Design review of a minibinder against UPF0225 protein HELO_2470

This site on UPF0225 protein HELO_2470 mixes aromatic and aliphatic side chains with acidic and basic ones, so a binder must cover greasy surface while accommodating charges of both signs. All structures and binding outcomes here are computed rather than measured.

Target sequence: MNDSRCPCGTGRALAECCGHYHEGALAPTPEALMRARFSAFALGRNDYLLATWHPDFRPASLPDEDPTEWVRLEIVDTATQDDQGRVHFRATFREGRRWGVLQEDSNFSRHEGQWCYVDGEPRVMRLKPGRNDPCPCGSGKKGKQCCIRG

Starting binder, 93 residues: RSIVEELLEEGELTEEQLERLLARPGPFGPAWLLEVRVTYEGEEYLVRAFAWPMPRGRYRGRFIITPVDPDDPDIDDPDAEPIIEDLTLPPPR

Computed backbone of the complex, before any changes:
């Protein structure tokens, strides 16, 4: 069966990776939830984002469209103790021709037996990738032969 | 008085920008990235902001204020320590 690769970057098909969680399986760790939420956001699965948000911190709604293209996720560090979890990640994104990296120390808590996102401490860096530099998407190609064209 | 409140008073940040912040999702939850170049006390800064919902429809806003890179005003000064201000924001209209 021809399956799309999971956006979270594990190299597995979506159906064999974050798709399980989107279809109802509970993410067993904060890291698994982080990957599933990243994939949901890249795929526009707002239902999943809202359902996995701690209800005391959940927005009323999310917009149907977002021009941000989420290109790469890197999990840097994780820590879990009892019902609290923390994930430090870097997510590479672009908005048209502008590139950036979102870095966040995200907080998670277990609520009614389910890991939920709470809030975090984000930072953003803008990138100015050269056309002869490695592409920020992580393909291993030069930018001019991949995402950085002209 | 906070730097953010001064920037709002001077018009360097606008209420419309804050409303867009609260309406725009990020991949990891909160309202996603406001990014504005401003002048404050004669120097240029990049102001970045994120917002998280709080109980009763309020939002926690985190504003990260960093001098621009003197060699490239489109990016942060890599050697500067950011100023961080947290504010409670009203619900969007």
């Amino acid at each position: 069966m021809n399956d799309s690769r999971c956006p979270c970057g594990t190299g597995r098909a979506l159906a064999e990776c974050c798709g399980h969680y989107h279809e109802g399986a509970l993410a067993p760790t904060p890291e698994a939830l982080m990957r599933a939420r990243f994939s949901a956001f890249a795929l526009g699965r707002n239902d999943y984002l809202l359902a996995t948000w701690h209800p005391d911190f959940r927005p009323a709604s999310l917009p149907d469209e977002d021009p941000t293209e989420w290109v790469r996720l890197e999990i840097v560090d994780t820590a879990t103790q009892d019902d609290q979890g923390r994930v430090h990640f870097r997510a590479t994104f672009r908005e048209g021709r502008r590139w950036g990296v979102l870095q966040e120390d995200s907080n998670f808590s277990r609520h009614e037996g389910q890991w939920c996102y709470v809030d975090g401490e984000p930072r953003v860096m803008r990138l100015k990738p050269g056309r002869n530099d490695p592409c920020p998407c992580g393909s291993g190609k030069k930018g001019k032969q991949c995402c950085i064209r002209g | 008085r906070s730097i953010v409140e001064e920037l709002l008073e001077e018009g360097e940040l606008t209420e419309e920008q804050l409303e867009r912040l609260l309406a725009r999702p990020g991949p990891f939850g909160p309202a996603w990235l406001l990014e504005v170049r401003v002048t404050y006390e004669g120097e240029e800064y990049l102001v970045r902001a994120f917002a998280w919902p709080m109980p009763r429809g309020r939002y926690r806003g985190r504003f990260i204020i960093t001098p621009v890179d003197p060699d490239d005003p489109d990016i942060d000064d890599p050697d500067a320590e950011p100023i961080i201000e947290d504010l409670t924001l009203p619900p969007p209209r």

Each round makes replacements in the incumbent, the best design so far.

Round 1 makes L33M, R60Q and R62K. Binder Leu33 rests on target Val124, Arg60 pairs with target Asp119, and Arg62 grazes target Glu121. With these in place, predicted binding is about the same, and the starting design stays. Met33 keeps the Val124 contact, Gln60 loses the salt bridge, and Lys62 forms one with Glu121. One charge pair may offset the other.

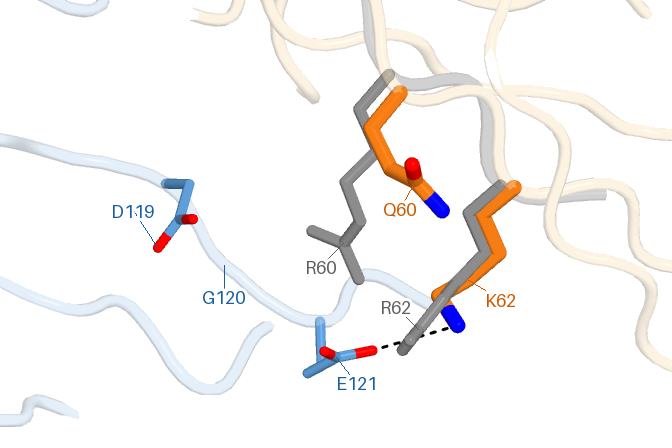
R62K and R60Q beside target Asp119 and Glu121, with old side chains gray, new ones orange and target residues blue. Each close-up shows one of several predicted models, with close polar atoms joined by dashes; the description keeps to bonds found in a majority of the models.

Round 2 makes P53W, M54H and P55Y in the binder's second strand. Pro53 lies against target Phe57, Arg58 and Pro59, while Met54 and Pro55 skim target Asp56. The variant is predicted to be a far weaker binder and is dropped. It has no reliable pose; exchanging two prolines for large aromatics may crowd the contact or reshape the strand.

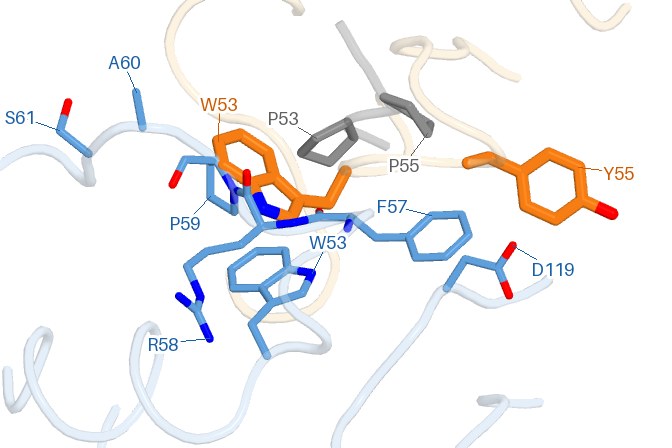
P53W and P55Y, overlaid on the incumbent's pose, near target Phe57, Arg58 and Pro59.

Round 3 makes G29M and R60Y. Binder Gly29 is a loop residue without a steady partner, and Arg60 pairs with target Asp119. Predicted binding moves sharply downward, and the incumbent stands. No dependable pose emerges. Since losing Arg60 is tolerated in round 1, added bulk at either position is a plausible cause, though Lys62 is not here to compensate.

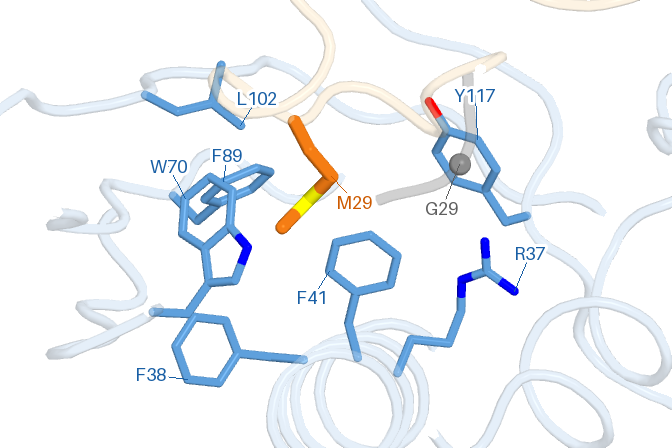
G29M, overlaid on the incumbent's pose, near target Phe38, Phe41 and Trp70.

Round 4 makes P25L, P27L and F28K in that loop. Pro25 brushes target Leu62, Pro27 meets target Phe41, and Phe28 sits among target Met34, Phe38, Phe89 and Leu102. Modelled binding is greatly diminished, and the variant is discarded. Its placement is uncertain. Burying lysine's charge among hydrophobic residues is probably costly, though the lost prolines may also matter.

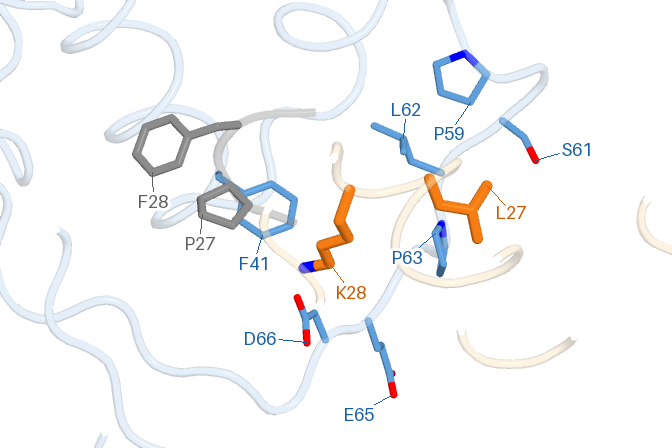
F28K and P27L, overlaid on the incumbent's pose, near target Phe41, Leu62 and Asp66.

Round 5 makes A23V and P27F. Ala23, in the binder's second helix, grazes target Pro63, and Pro27 rests on target Phe41. Predicted affinity decreases, so neither is kept. There is no trustworthy pose to inspect, but phenylalanine may be too large for position 27.

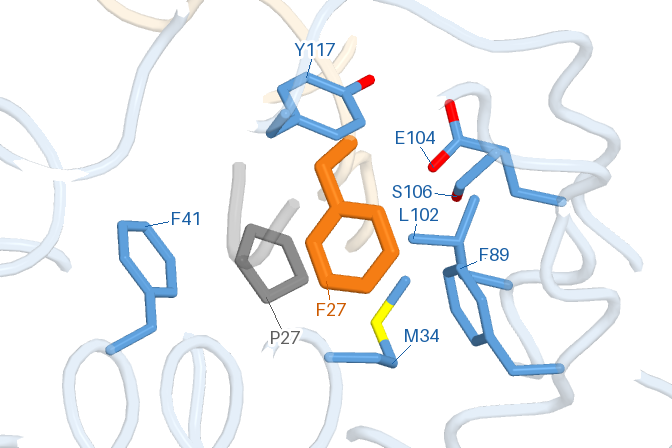
P27F, overlaid on the incumbent's pose, near target Phe41, Leu102 and Tyr117.

Round 6 makes F28M and I75L. Binder Phe28 occupies the target's hydrophobic cluster, and loop residue Ile75 leans on target Lys128. The expected effect on affinity is beneficial, and this becomes the incumbent. Met28 keeps phenylalanine's partners and adds target Phe41 and Trp70, while Leu75 adds target Arg126. Flexible methionine may fit the cluster better than a rigid ring, although either replacement could supply the gain.

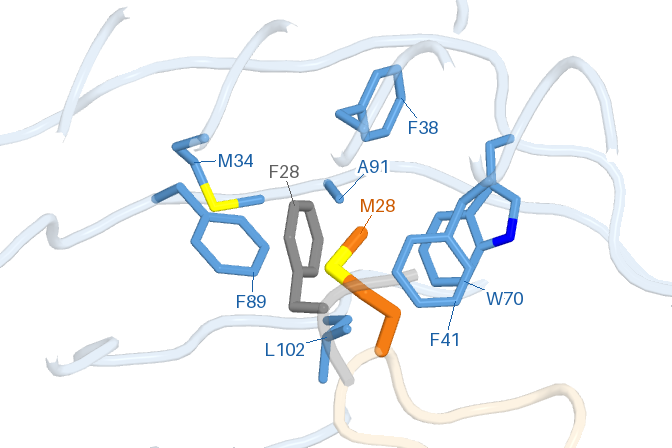
F28M among target Met34, Phe38, Phe41, Trp70, Phe89 and Leu102.

Round 7 makes I64Y and D76I. Ile64, on the binder's third strand, contacts target Arg123, and Asp76 lightly touches target Val124 through Arg126. With both in place, the binder is predicted to bind far worse and is set aside. No convincing pose results. Tyrosine may crowd Arg123, or isoleucine may suit a polar loop position poorly.

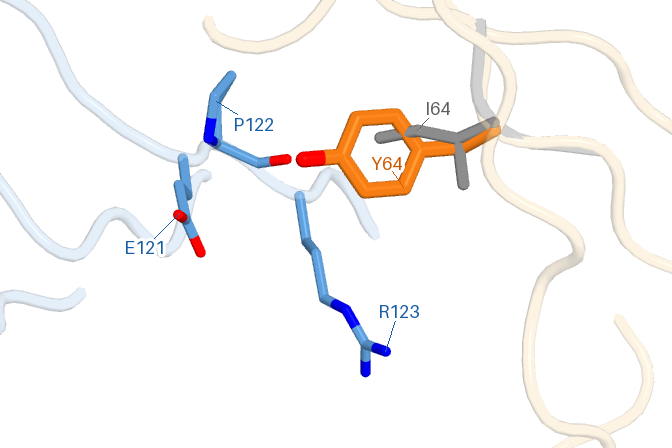
I64Y, overlaid on the incumbent's pose, near target Glu121, Pro122 and Arg123.

Round 8 makes L33R and E35N. Binder Leu33 covers target Val124, and Glu35, on the first strand, forms salt bridges with target Arg98 and Arg126. The variant is modelled as a much weaker binder and is rejected. Its pose is unresolved, but removing an acid and adding a base beside two arginines probably turns attraction into repulsion.

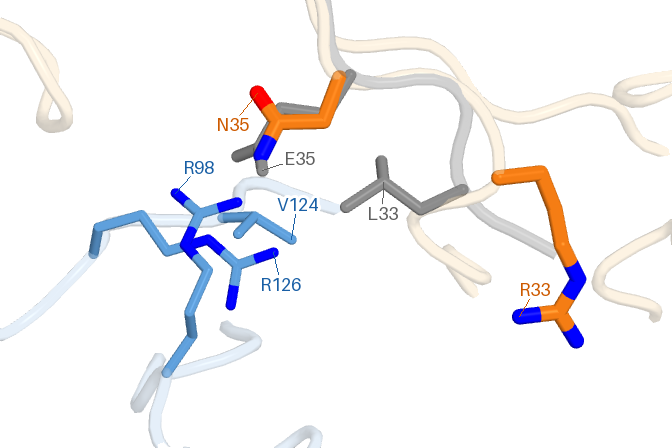
E35N and L33R, overlaid on the incumbent's pose, near target Arg98, Val124 and Arg126.

Round 9 makes W32P and M54E. Binder Trp32 now lies against target Pro63, and Met54 has no steady partner. Predicted binding moves upward, and both replacements carry forward. Pro32 meets target Pro67, and Glu54 grazes target Asp56 and Phe57. Binder Pro25 gains target Pro59 and Leu62, while Pro27 trades target Trp53 for Leu102. Proline may reseat the loop, but its effect is not isolated.

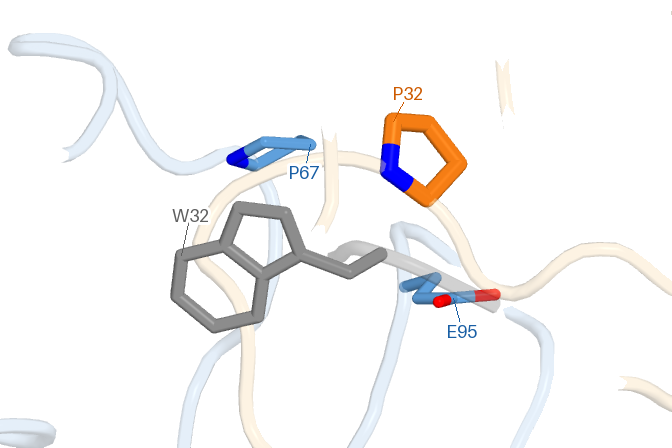
W32P near target Pro67 and Glu95, with the old binder overlaid on the new pose.

Round 10 makes A31M and F50I. Binder Ala31 brushes target Asp66, and Phe50, on the second strand, spans target Leu102, Pro122 and Val124. Computed binding is severely diminished, and the incumbent stays. The variant cannot be placed reliably. Isoleucine may cover this patch less fully than a ring, or methionine may crowd the loop.

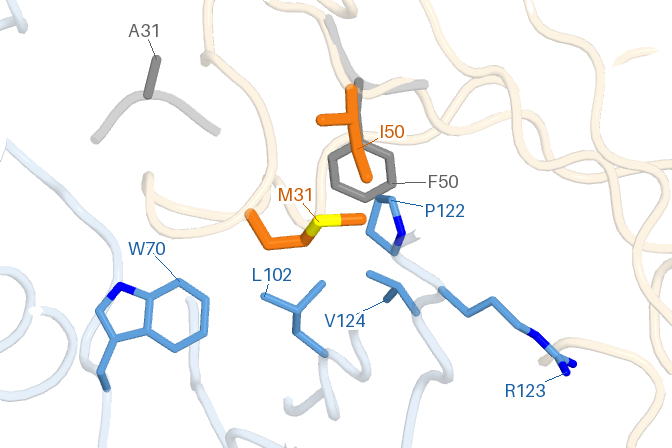
A31M and F50I, overlaid on the incumbent's pose, near target Trp70, Leu102, Pro122 and Val124.

Round 11 makes R48F and L75E. Binder Arg48 hydrogen-bonds to the backbone of target Val124, close to the like charge of target Arg126; Leu75 lies along Arg126 and target Lys128. Predicted affinity decreases steeply, and neither is kept. The pose shifts: Phe48 contacts Val124 and Arg126 without the hydrogen bond, Glu75 keeps only Lys128, and binder Trp52 loses its hydrogen bond to target Tyr117. These losses apparently outweigh any relief of repulsion.

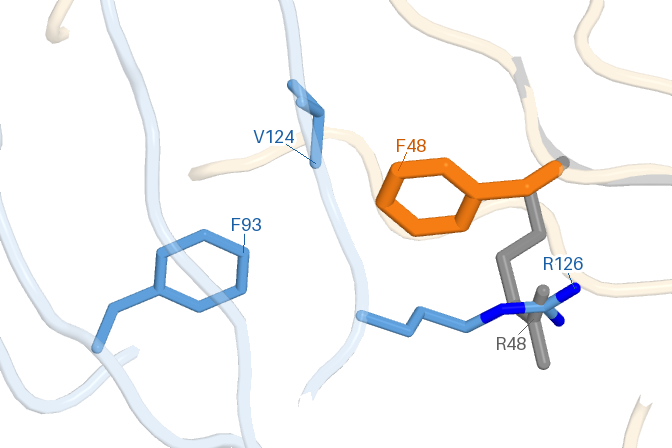
R48F near target Phe93, Val124 and Arg126, with the old binder overlaid on the new pose.

Round 12 makes E35W, R48K and F50I. Binder Glu35 pairs with target Arg98 and Arg126, while Arg48 and Phe50 converge on target Val124. The expected effect is strongly detrimental, leaving the incumbent unchanged. No credible pose remains. Tryptophan cannot form the salt bridges, and F50I again accompanies a large loss, but the blame cannot be apportioned.

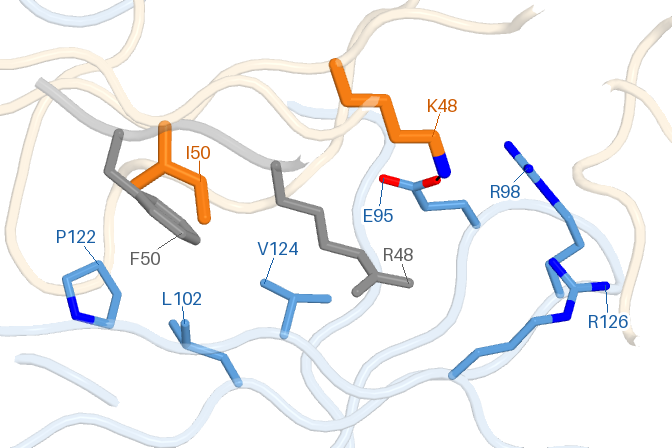
F50I and R48K near target Leu102, Pro122, Val124 and Arg126.

Round 13 makes P25F and P27E. Binder Pro25 nestles against target Trp53, Pro59 and Leu62, and Pro27 against target Leu102, Glu104 and Pro122. With this pair, predicted binding is far worse, and both are dropped. The pose is undetermined. Glu27 may repel Glu104, and phenylalanine may overfill position 25.

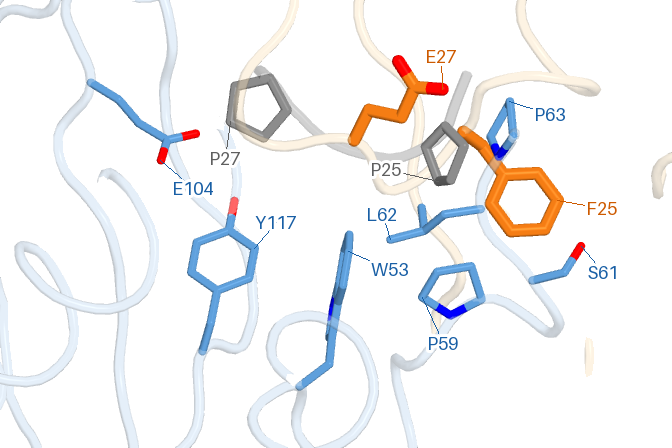
P27E and P25F, overlaid on the incumbent's pose, near target Trp53, Leu62 and Glu104.

Round 14 makes P32V and L75W. Binder Pro32 touches target Pro67, and Leu75 touches target Arg126 and Lys128. The variant is predicted to be the weaker binder and is not adopted. Trp75 adds target Leu127, but Val32 leaves Pro67 for glancing contacts, and binder Pro25, Pro27 and Pro30 each lose a partner. Loop rearrangement may cost more than the new contacts return.

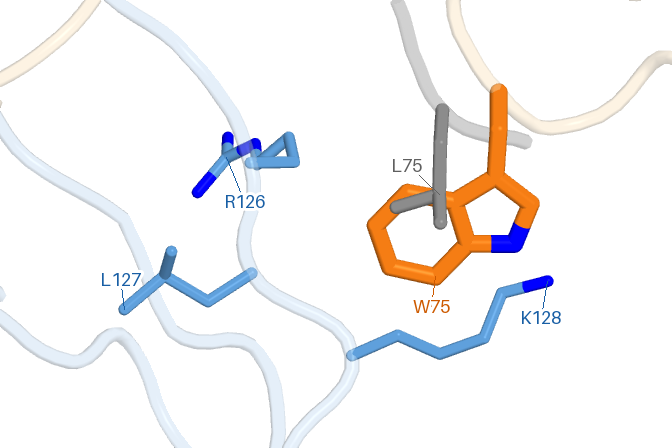
L75W beside target Arg126, Leu127 and Lys128.

Round 15 makes P27A, W52F and D76E. Binder Pro27 contacts target Leu102, Glu104 and Pro122; Trp52 hydrogen-bonds to target Tyr117 and covers target Asp119, Gly120 and Pro122; Asp76 grazes target Val124. Predicted binding moves upward, giving a new incumbent. Ala27 keeps its partners, and Phe52 gives up only Tyr117. Glu76 contacts target Met125 and hydrogen-bonds to the backbone of target Arg126. Its longer reach may explain the gain, though the three replacements are not separated.

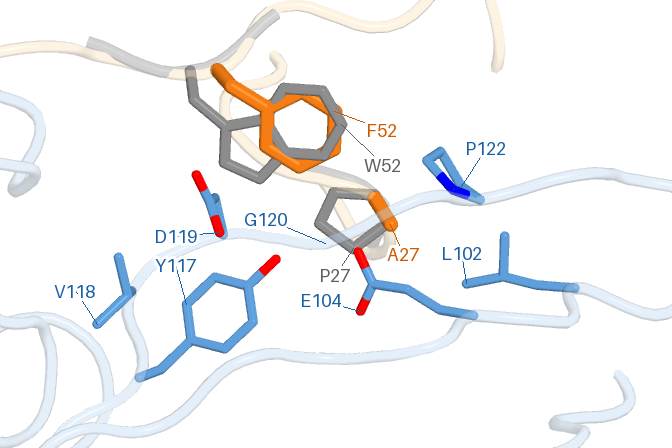
W52F and P27A near target Leu102, Glu104, Tyr117 and Pro122.

Round 16 makes S2A and F52Q. Binder Ser2 has no steady partner, and Phe52 covers target Asp119, Gly120 and Pro122. Modelled binding is greatly diminished, and the incumbent holds. Ala2 stays uninvolved, Gln52 only skims the patch, and binder Ala27 and Met28 lose target Leu102. Loss of the flat aromatic face is the likely cause.

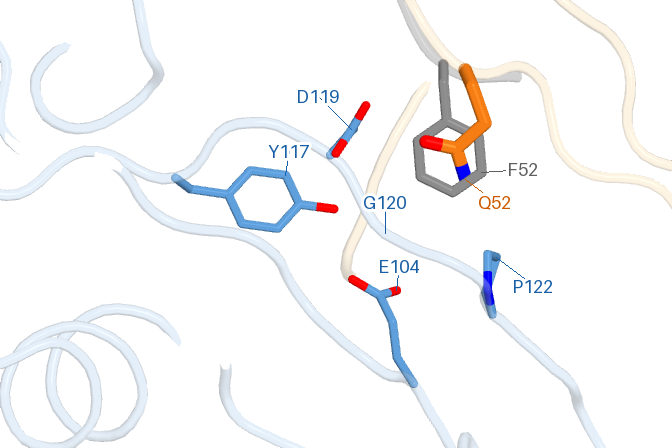
F52Q near target Tyr117, Asp119, Gly120 and Pro122.

The best design comes from round 15. It carries P27A, F28M, W32P, W52F, M54E, I75L and D76E, and is predicted to bind far better than the start, with a confidently modelled interface.

Final sequence: RSIVEELLEEGELTEEQLERLLARPGAMGPAPLLEVRVTYEGEEYLVRAFAFPEPRGRYRGRFIITPVDPDDPDLEDPDAEPIIEDLTLPPPR

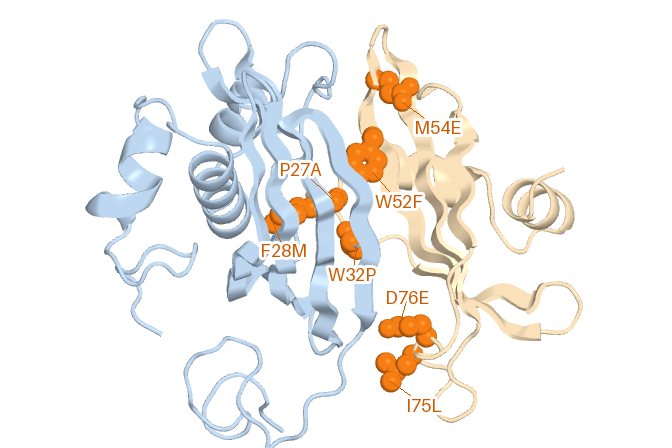
The final complex, with the target pale blue, the binder pale orange and side chains that differ from the start as orange spheres.

The predictions favor a binder loop that places flexible, nonpolar Met28 among target Phe38, Phe41, Trp70, Phe89 and Leu102, with a small residue at 27 and prolines at 25 and 32. On the binder's strands they favor aromatic rings at 50 and 52 around target Pro122, proline at 53 against target Phe57, and isoleucine at 64 against target Arg123. The hydrogen bond to target Tyr117 appears dispensable.

Along the target's basic stretch, they favor binder Glu35 for salt bridges, Arg48 and Glu76 for hydrogen bonds to the target backbone, and a medium aliphatic residue at 75, with binder Asp72 and Asp74 pairing with target Lys128. Because the replacements come in groups, each preference is an inference. The choices to avoid, as predicted, are bulk at binder positions 25, 27, 29 and 53, charge at 27 or 28, trading acid for base around 33 and 35, and losing Arg48 or either aromatic ring.